Student: Which surface does this 64-residue minibinder cover? Its target is a SnoaL-like domain-containing protein.

Target: MTARRIPLEDRLNIQDLYARQSHAIDGGDAAGWARTYTVDGSFISPTFNLTAVGHEELEKFAQTSNDSALARGEQLRHWLNSLVLRPRDADTIDANAYLLILATSVDGTRIDRSLRIEDVITCVGGEWLFISRTVFRDAS

Starting binder: SFLERYERKAKKAGRPVSPKAAEIFYKFLKDYYKNSKVAKKKKMTEEELKELAIDFAIEGFGDI

The two are predicted to dock like this:
Amino acid sequence: MTARRIPLEDRLNIQDLYARQSHAIDGGDAAGWARTYTVDGSFISPTFNLTAVGHEELEKFAQTSNDSALARGEQLRHWLNSLVLRPRDADTIDANAYLLILATSVDGTRIDRSLRIEDVITCVGGEWLFISRTVFRDAS
Amino acid sequence: SFLERYERKAKKAGRPVSPKAAEIFYKFLKDYYKNSKVAKKKKMTEEELKELAIDFAIEGFGDI
């Protein structure tokens, strides 16, 4: 079976989506993080039985993450890597990746979380966006 | 009290203590279970929300 090829330009634009998302959440831009999702997009954490649907709820999740990191005196870094893209439908792609979150304070840098990510993404008006993200915490 | 339970559990687990972060998670969880499109169907008592907030503060809310 021959897999459908994803154009090189789309691969690069998808990498940009992931990079912009990490910069948004690490930089305290909760609204920018939320707007990487489609208007009805969802974030799903089975480990904590948490689900956010739509930009308003997504922004609350991101803002809470930002506020709690600031309260701990920590700068987070969302290091996303090992991205694999598989065509799902004509307009959608399944994207899997690893996520390593580092937390840095005056006391040094620690590994906060090691995760794997299962995403569904789509292109709307030339912009790649998340339809859904499910996160799986390692050793959960 | 909520913060006393949190501090005791965090020290036992060898985790740094941030009372502000624990309070942030408690406020978030109250809003989430009251207003979330998915979660508002669940009834959560105040004590259940407090225990979950403690777990978030100790285990980390880092999935985002």

Tutor: It covers a target helix running past Lys60, Phe61 and Thr64, the neighboring Phe48 and Leu50, and a pocket lined by Trp33 and Phe43, with Arg137 nearby. All structures and binding changes here are a computer model's predictions, not measurements. Swaps are always in the binder, and the residues they touch are the target's. Each step starts from the best design so far, the incumbent.

Student: The first step is Glu59→Asn/Gly62→Pro. Glu59's backbone hydrogen-bonds to Arg137, and Gly62 has no lasting contact. Before I order it, does it hurt binding?

Tutor: No, it is predicted to help, and becomes the incumbent. Asn59 keeps the backbone bond, Pro62 settles against Phe48 and Leu50, and binder Asp63 gains a salt bridge to Arg113. Proline may stiffen the tail while covering hydrophobic surface, though either swap could be responsible.

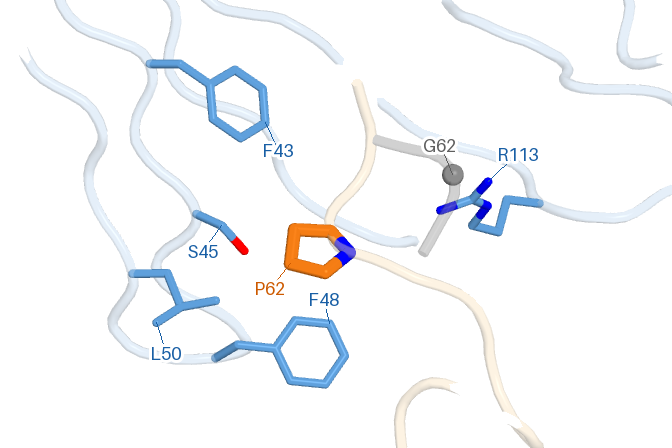
Gly62→Pro near target Phe48 and Leu50, with the old residue gray, the new orange and the target's residues blue. Only one of the repeated predictions is pictured each time, with dashes for its possible hydrogen bonds; a bond that most other predictions lack is treated as absent in the text.

Student: In Ile24→Thr/Tyr32→Val/Asp63→Pro, Ile24 touches Asp67 and Ser68, Tyr32 lies against target Leu50 and Phe61, and Asp63 pairs with Arg113 and Arg137. What is the expected outcome?

Tutor: Probably greatly diminished binding. The model cannot place this binder reliably, so there are no new contacts to interpret. Removing an aromatic ring and the salt bridges together plausibly costs too much.

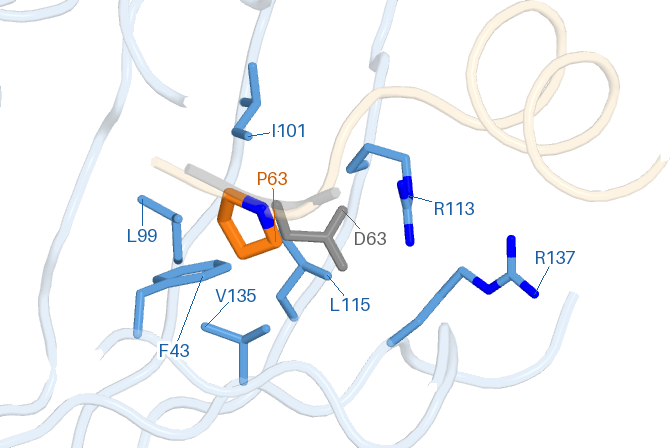
Asp63→Pro with target Arg113, Leu115 and Arg137.

Student: Does Ile24→Val/Lys37→His raise, lower or preserve binding? Ile24 rests on Asp67 and Ser68, and Lys37's backbone bonds to Glu57.

Tutor: It lowers predicted binding. The shorter Val24 reaches only Asp67, and His37 merely grazes Glu57. Thinner contact at both sites may explain it.

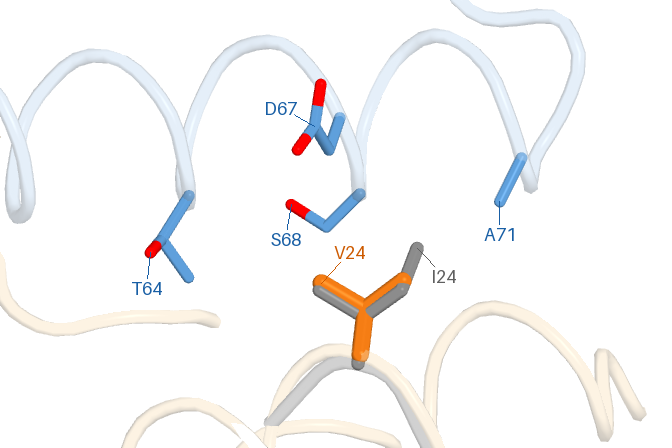
Ile24→Val beside target Asp67 and Ser68.

Student: Should Ala21→Leu/Lys37→His count as a gain? Ala21 touches Arg72, and Lys37 has that bond to Glu57.

Tutor: No, modelled binding is about the same, so the incumbent stays. Leu21 adds Ser68, but neighboring binder residues let go of Ala71, perhaps offsetting it. His37 does bond to Glu57 here, so histidine need not break that link.

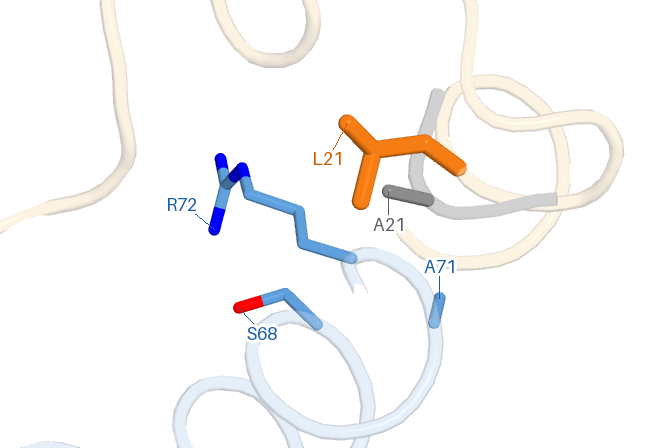
Ala21→Leu near target Ser68, Ala71 and Arg72.

Student: Is Phe25→Tyr/Ser36→Pro harmful or helpful? Phe25 covers Thr64 and Ser68, while Ser36 only brushes Thr51 and Glu57.

Tutor: Harmful, by the prediction. Tyr25 keeps the same partners, but Pro36 makes no stable contact, and the binder loses Asp31's salt bridge to Lys60 and Lys37's bond to Glu57. Proline may distort this loop.

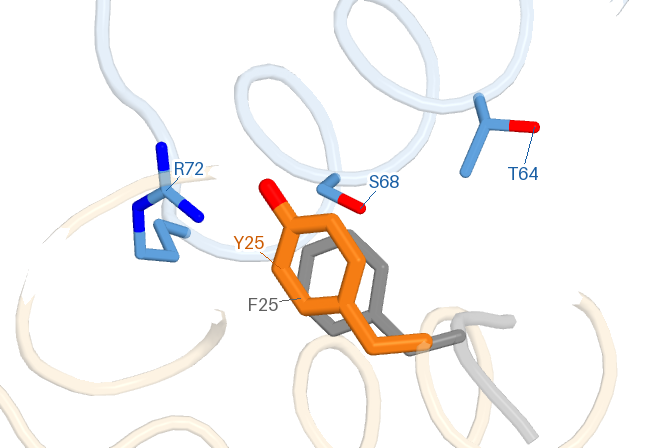
Phe25→Tyr beside target Thr64 and Ser68.

Student: Label Leu52→Val/Phe61→Trp/Pro62→Glu as gain, loss or neutral. Leu52 skims Phe48, binder Phe61 meets target Phe61, Thr64 and Ser65, and Pro62 covers Phe48 and Leu50.

Tutor: A large predicted loss. Trp61 adds Leu50, but Val52 loses touch and Glu62 abandons proline's partners. A carboxylate probably suits that greasy patch poorly.

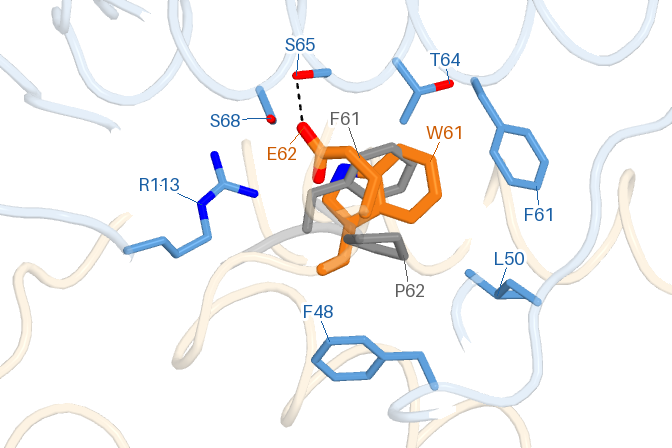
Phe61→Trp/Pro62→Glu among target Phe48, Leu50 and Phe61.

Student: With Ile24→Glu/Phe56→Tyr, the isoleucine sits on Asp67 and Ser68, the phenylalanine on Phe48 and Leu50. Does replacing them hurt?

Tutor: Yes, computed binding suffers badly. Tyr56 retains both partners, whereas Glu24 puts negative charge beside Asp67. Repulsion is a likely cause, though the tyrosine hydroxyl could also cost something.

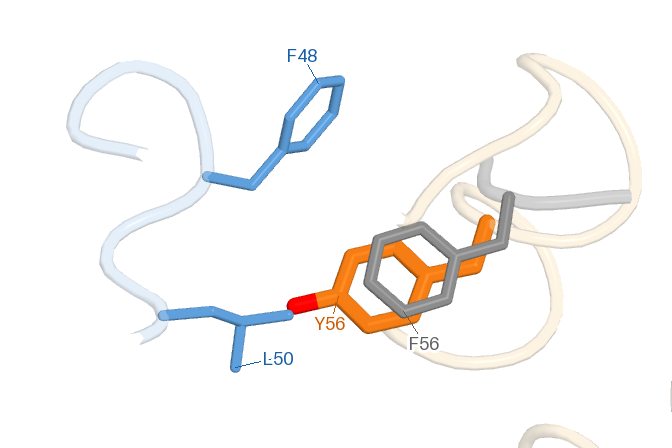
Phe56→Tyr against target Phe48 and Leu50.

Student: What should I expect from Phe28→Ile/Tyr32→Phe/Phe56→Tyr? Phe28 touches target Phe61 and Thr64, Tyr32 bonds to Thr51's backbone, and Phe56 covers Phe48 and Leu50.

Tutor: Much weaker predicted binding. No dependable arrangement emerges, so contacts cannot explain it. Chemically, Phe32 lacks tyrosine's hydrogen-bonding hydroxyl, and Ile28 offers no flat ring.

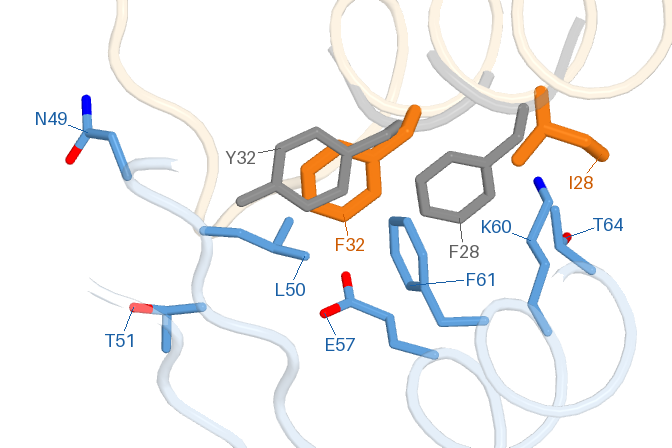
Phe28→Ile/Tyr32→Phe with target Thr51, Phe61 and Thr64.

Student: Which way does Ser18→Ile/Asp55→Glu/Phe56→Met move binding? Ser18 bonds to Ala71's backbone and touches Arg72, Asp55 hardly reaches Phe48, and Phe56 lies on Phe48 and Leu50.

Tutor: It raises it in the model, and all three swaps join the incumbent. Ile18 trades the hydrogen bond for packing against Ala71 and Arg72, the longer Glu55 reaches Phe48, and Met56 keeps only Phe48. Better packing at these edges is plausible, but no swap is isolated.

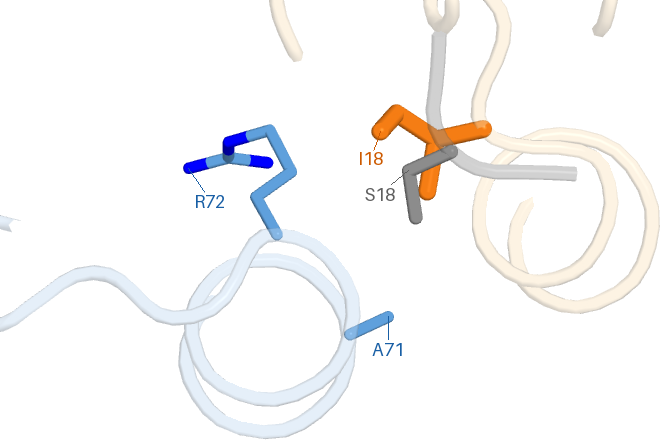
Ser18→Ile beside target Ala71 and Arg72.

Student: Is Lys37→Trp/Leu52→Tyr/Asp63→Ser a gain-of-binding variant? Lys37 contacts Val53 and Glu57, Leu52 now rests on Phe48, and Asp63 bridges Arg113 and Arg137.

Tutor: No, it is expected to lose binding. Trp37 keeps the Glu57 bond and Tyr52 adds one to Phe48's backbone, but Ser63 retains only Leu115. The missing charge between the arginines probably outweighs the additions.

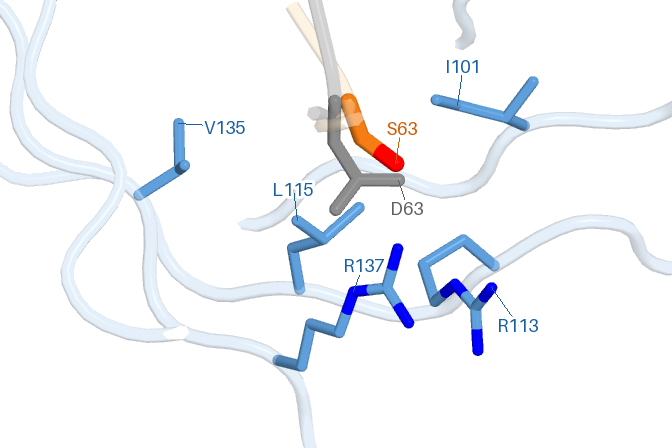
Asp63→Ser near target Arg113, Leu115 and Arg137.

Student: Take Ile18→Asp/Tyr32→Lys/Lys42→Glu. Ile18 covers Ala71 and Arg72, Tyr32 engages target Leu50, Thr51 and Phe61, and Lys42 grazes Asn49. Helpful or harmful?

Tutor: Very harmful, the model suggests. Asp18 pairs with Arg72 and Lys32 with Glu57, while Glu42 has no steady partner. Yet Lys32 misses target Phe61, and binder Lys37 loses its hold. Exposed salt bridges seem a poor substitute for hydrophobic packing.

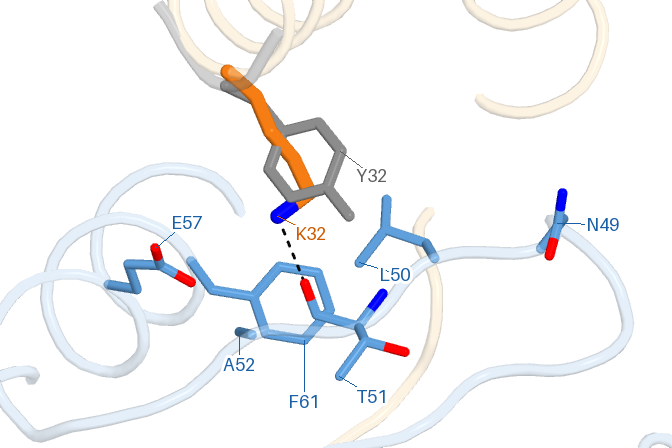
Tyr32→Lys among target Leu50, Glu57 and Phe61.

Student: How would you label Phe25→Leu/Ser36→Arg? Phe25 lies over Thr64 and Ser68, and Ser36 is just within reach of Thr51 and Glu57.

Tutor: A large computed loss. Arg36 bonds to Thr51's backbone and pairs with Glu57, but binder Lys37 loses its contacts and Leu25 scarcely meets the helix. Both the missing ring and competition for Glu57 could matter.

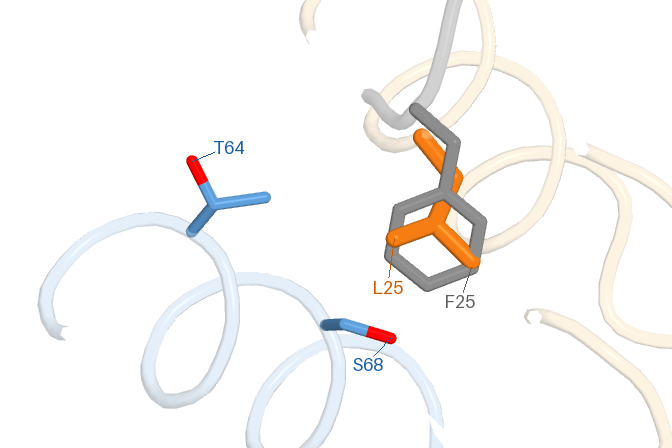
Phe25→Leu beside target Thr64 and Ser68.

Student: Would Tyr33→Val/Glu55→Arg/Pro62→Ile hurt? Tyr33 touches Leu50, Glu55 touches Phe48, and Pro62 fits against Phe43, Ser45 and Phe48.

Tutor: Yes, predicted binding suffers. Val33 loses contact, although Arg55 bonds to Thr47's backbone and Ile62 reaches target Leu50 and Phe61. The contacts don't clearly explain the drop; proline's rigidity or tyrosine's bulk may be missed.

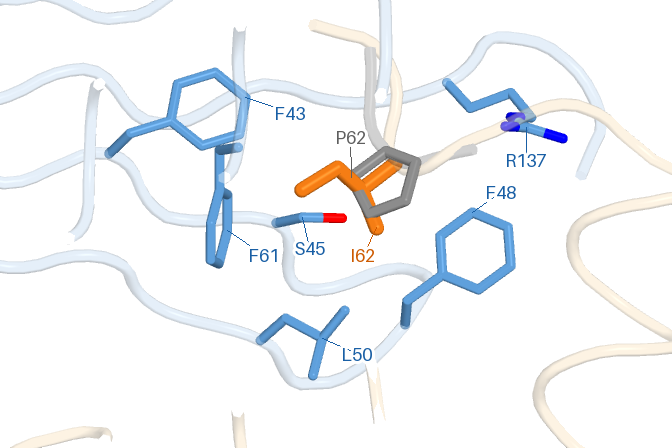
Pro62→Ile among target Phe43, Phe48, Leu50 and Phe61.

Student: What is the outlook for Asp31→Glu/Ile64→Val? Asp31 pairs with Lys60, and Ile64 occupies the pocket of target Ile25, Trp33, Phe43 and Phe61.

Tutor: Essentially unchanged binding is expected, and the incumbent stays. Glu31 keeps the salt bridge. Val64 keeps those pocket partners and adds a backbone bond to Trp33, while losing Ala62 and Ser65. Both swaps apparently preserve the chemistry that matters.

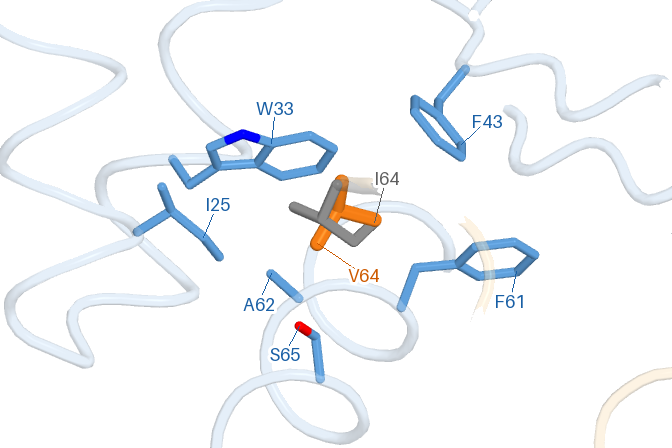
Ile64→Val among target Ile25, Trp33, Phe43 and Phe61.

Student: Does Tyr32→Lys/Phe61→Leu/Asp63→Val raise, lower or preserve binding? Both rings touch target Phe61, and Asp63 holds Arg113 and Arg137.

Tutor: It sharply lowers modelled binding, and the binder shifts position. Lys32 turns to Glu57, Leu61 keeps similar packing, and Val63 moves toward Ile25 in the pocket. Swapping charge for grease may pull the tail out of register.

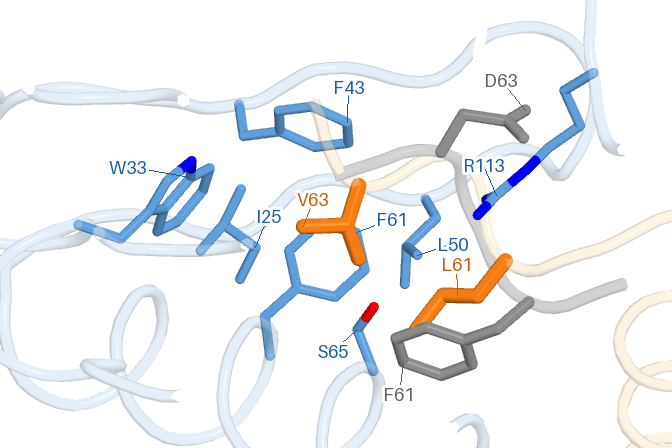
Phe61→Leu/Asp63→Val near target Ile25, Phe61 and Ser65.

Student: Is Lys42→Pro/Gly60→Leu a gain? Lys42 lightly touches Asn49, and Gly60's backbone bonds to Arg137.

Tutor: No, predicted binding falls steeply. Pro42 still skims Asn49, and Leu60's backbone bonds to Arg113 and Arg137, while binder Leu52 leaves Phe48. These modest changes hardly explain the size. Perhaps the turn needs backbone angles that favor glycine, or proline strains its own loop.

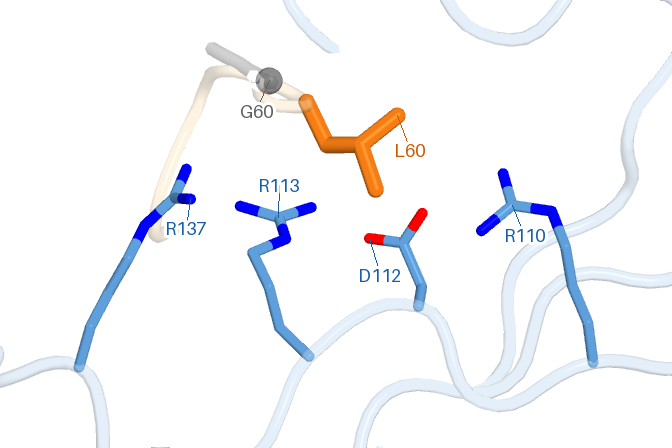
Gly60→Leu near target Arg113 and Arg137.

Student: Is Tyr32→Arg/Glu55→Lys/Phe61→Arg harmful or helpful? The two rings flank target Phe61, and Glu55 leans on Phe48.

Tutor: Severely harmful, as computed. Arg32 pairs with Glu57 and Lys55 keeps Phe48, but neither new arginine packs against target Phe61, and Arg61 approaches the positive Arg113. Lost aromatic packing and repulsion probably combine.

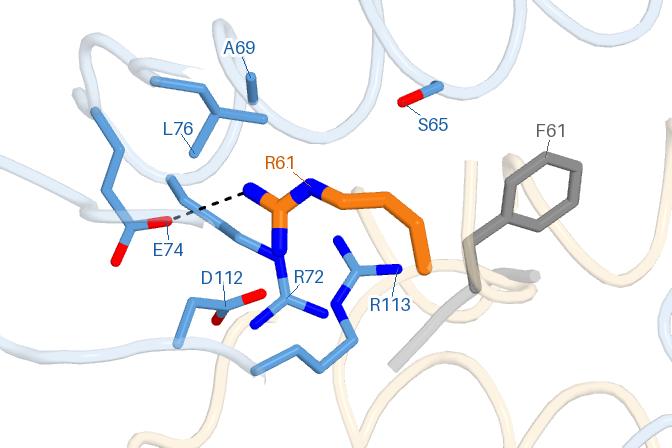
Phe61→Arg near target Ser65, Leu76 and Arg113.

Student: Gain, loss or neutral for Phe25→Leu/Phe28→Tyr/Ile64→Leu? Phe25 covers Thr64 and Ser68, Phe28 meets target Phe61 and Thr64, and Ile64 fills the pocket.

Tutor: A predicted loss. Leu64 keeps the pocket contacts and Tyr28 adds Lys60, but Leu25 again falls short, and binder Tyr32 slips off target Phe61. Weaker packing along the target helix is the likeliest reading.

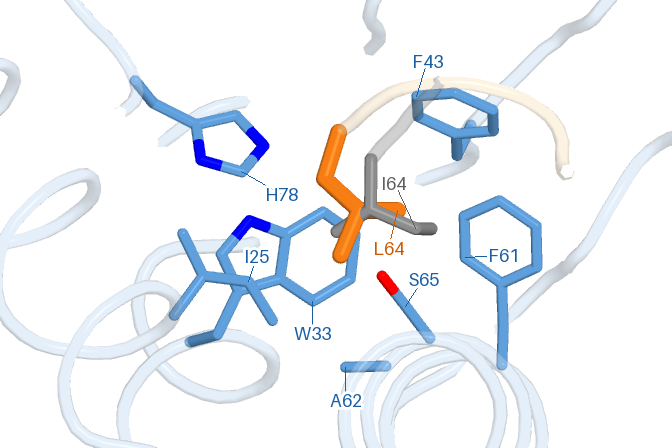
Ile64→Leu among target Ile25, Trp33, Phe43 and Phe61.

Student: Which design comes out best?

Tutor: The incumbent from the ninth step, carrying Ser18→Ile/Asp55→Glu/Phe56→Met/Glu59→Asn/Gly62→Pro. It is predicted to bind far better than the start, with a confidently modelled interface.

Final binder: SFLERYERKAKKAGRPVIPKAAEIFYKFLKDYYKNSKVAKKKKMTEEELKELAIEMAINGFPDI

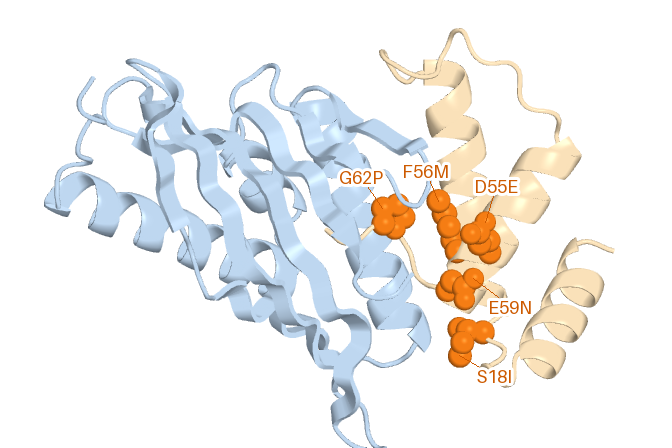
The final complex, with the target pale blue, the binder pale orange and side chains changed from the start as orange spheres.

Student: So what does this target want from a binder?

Tutor: The swaps come in groups, so lessons about single positions are inferences. The predictions favor aromatic rings at binder Phe25, Phe28, Tyr32 and Phe61 along the target helix, with Tyr32 also bonding to target Thr51, and nonpolar Ile18 and Ile24 near that helix's end. In the binder's tail they favor Gly60 at the turn, Pro62 against target Phe48, Asp63 between target Arg113 and Arg137, and an aliphatic residue such as isoleucine or valine at position 64. Either acid at binder position 31 appears to suit target Lys60.

They disfavor trading those rings for charges, shrinking binder Phe25, removing the charge of binder Asp63, and placing an acid beside target Asp67 or a base beside target Arg113. New salt bridges elsewhere do not appear to repay the loss of that central packing.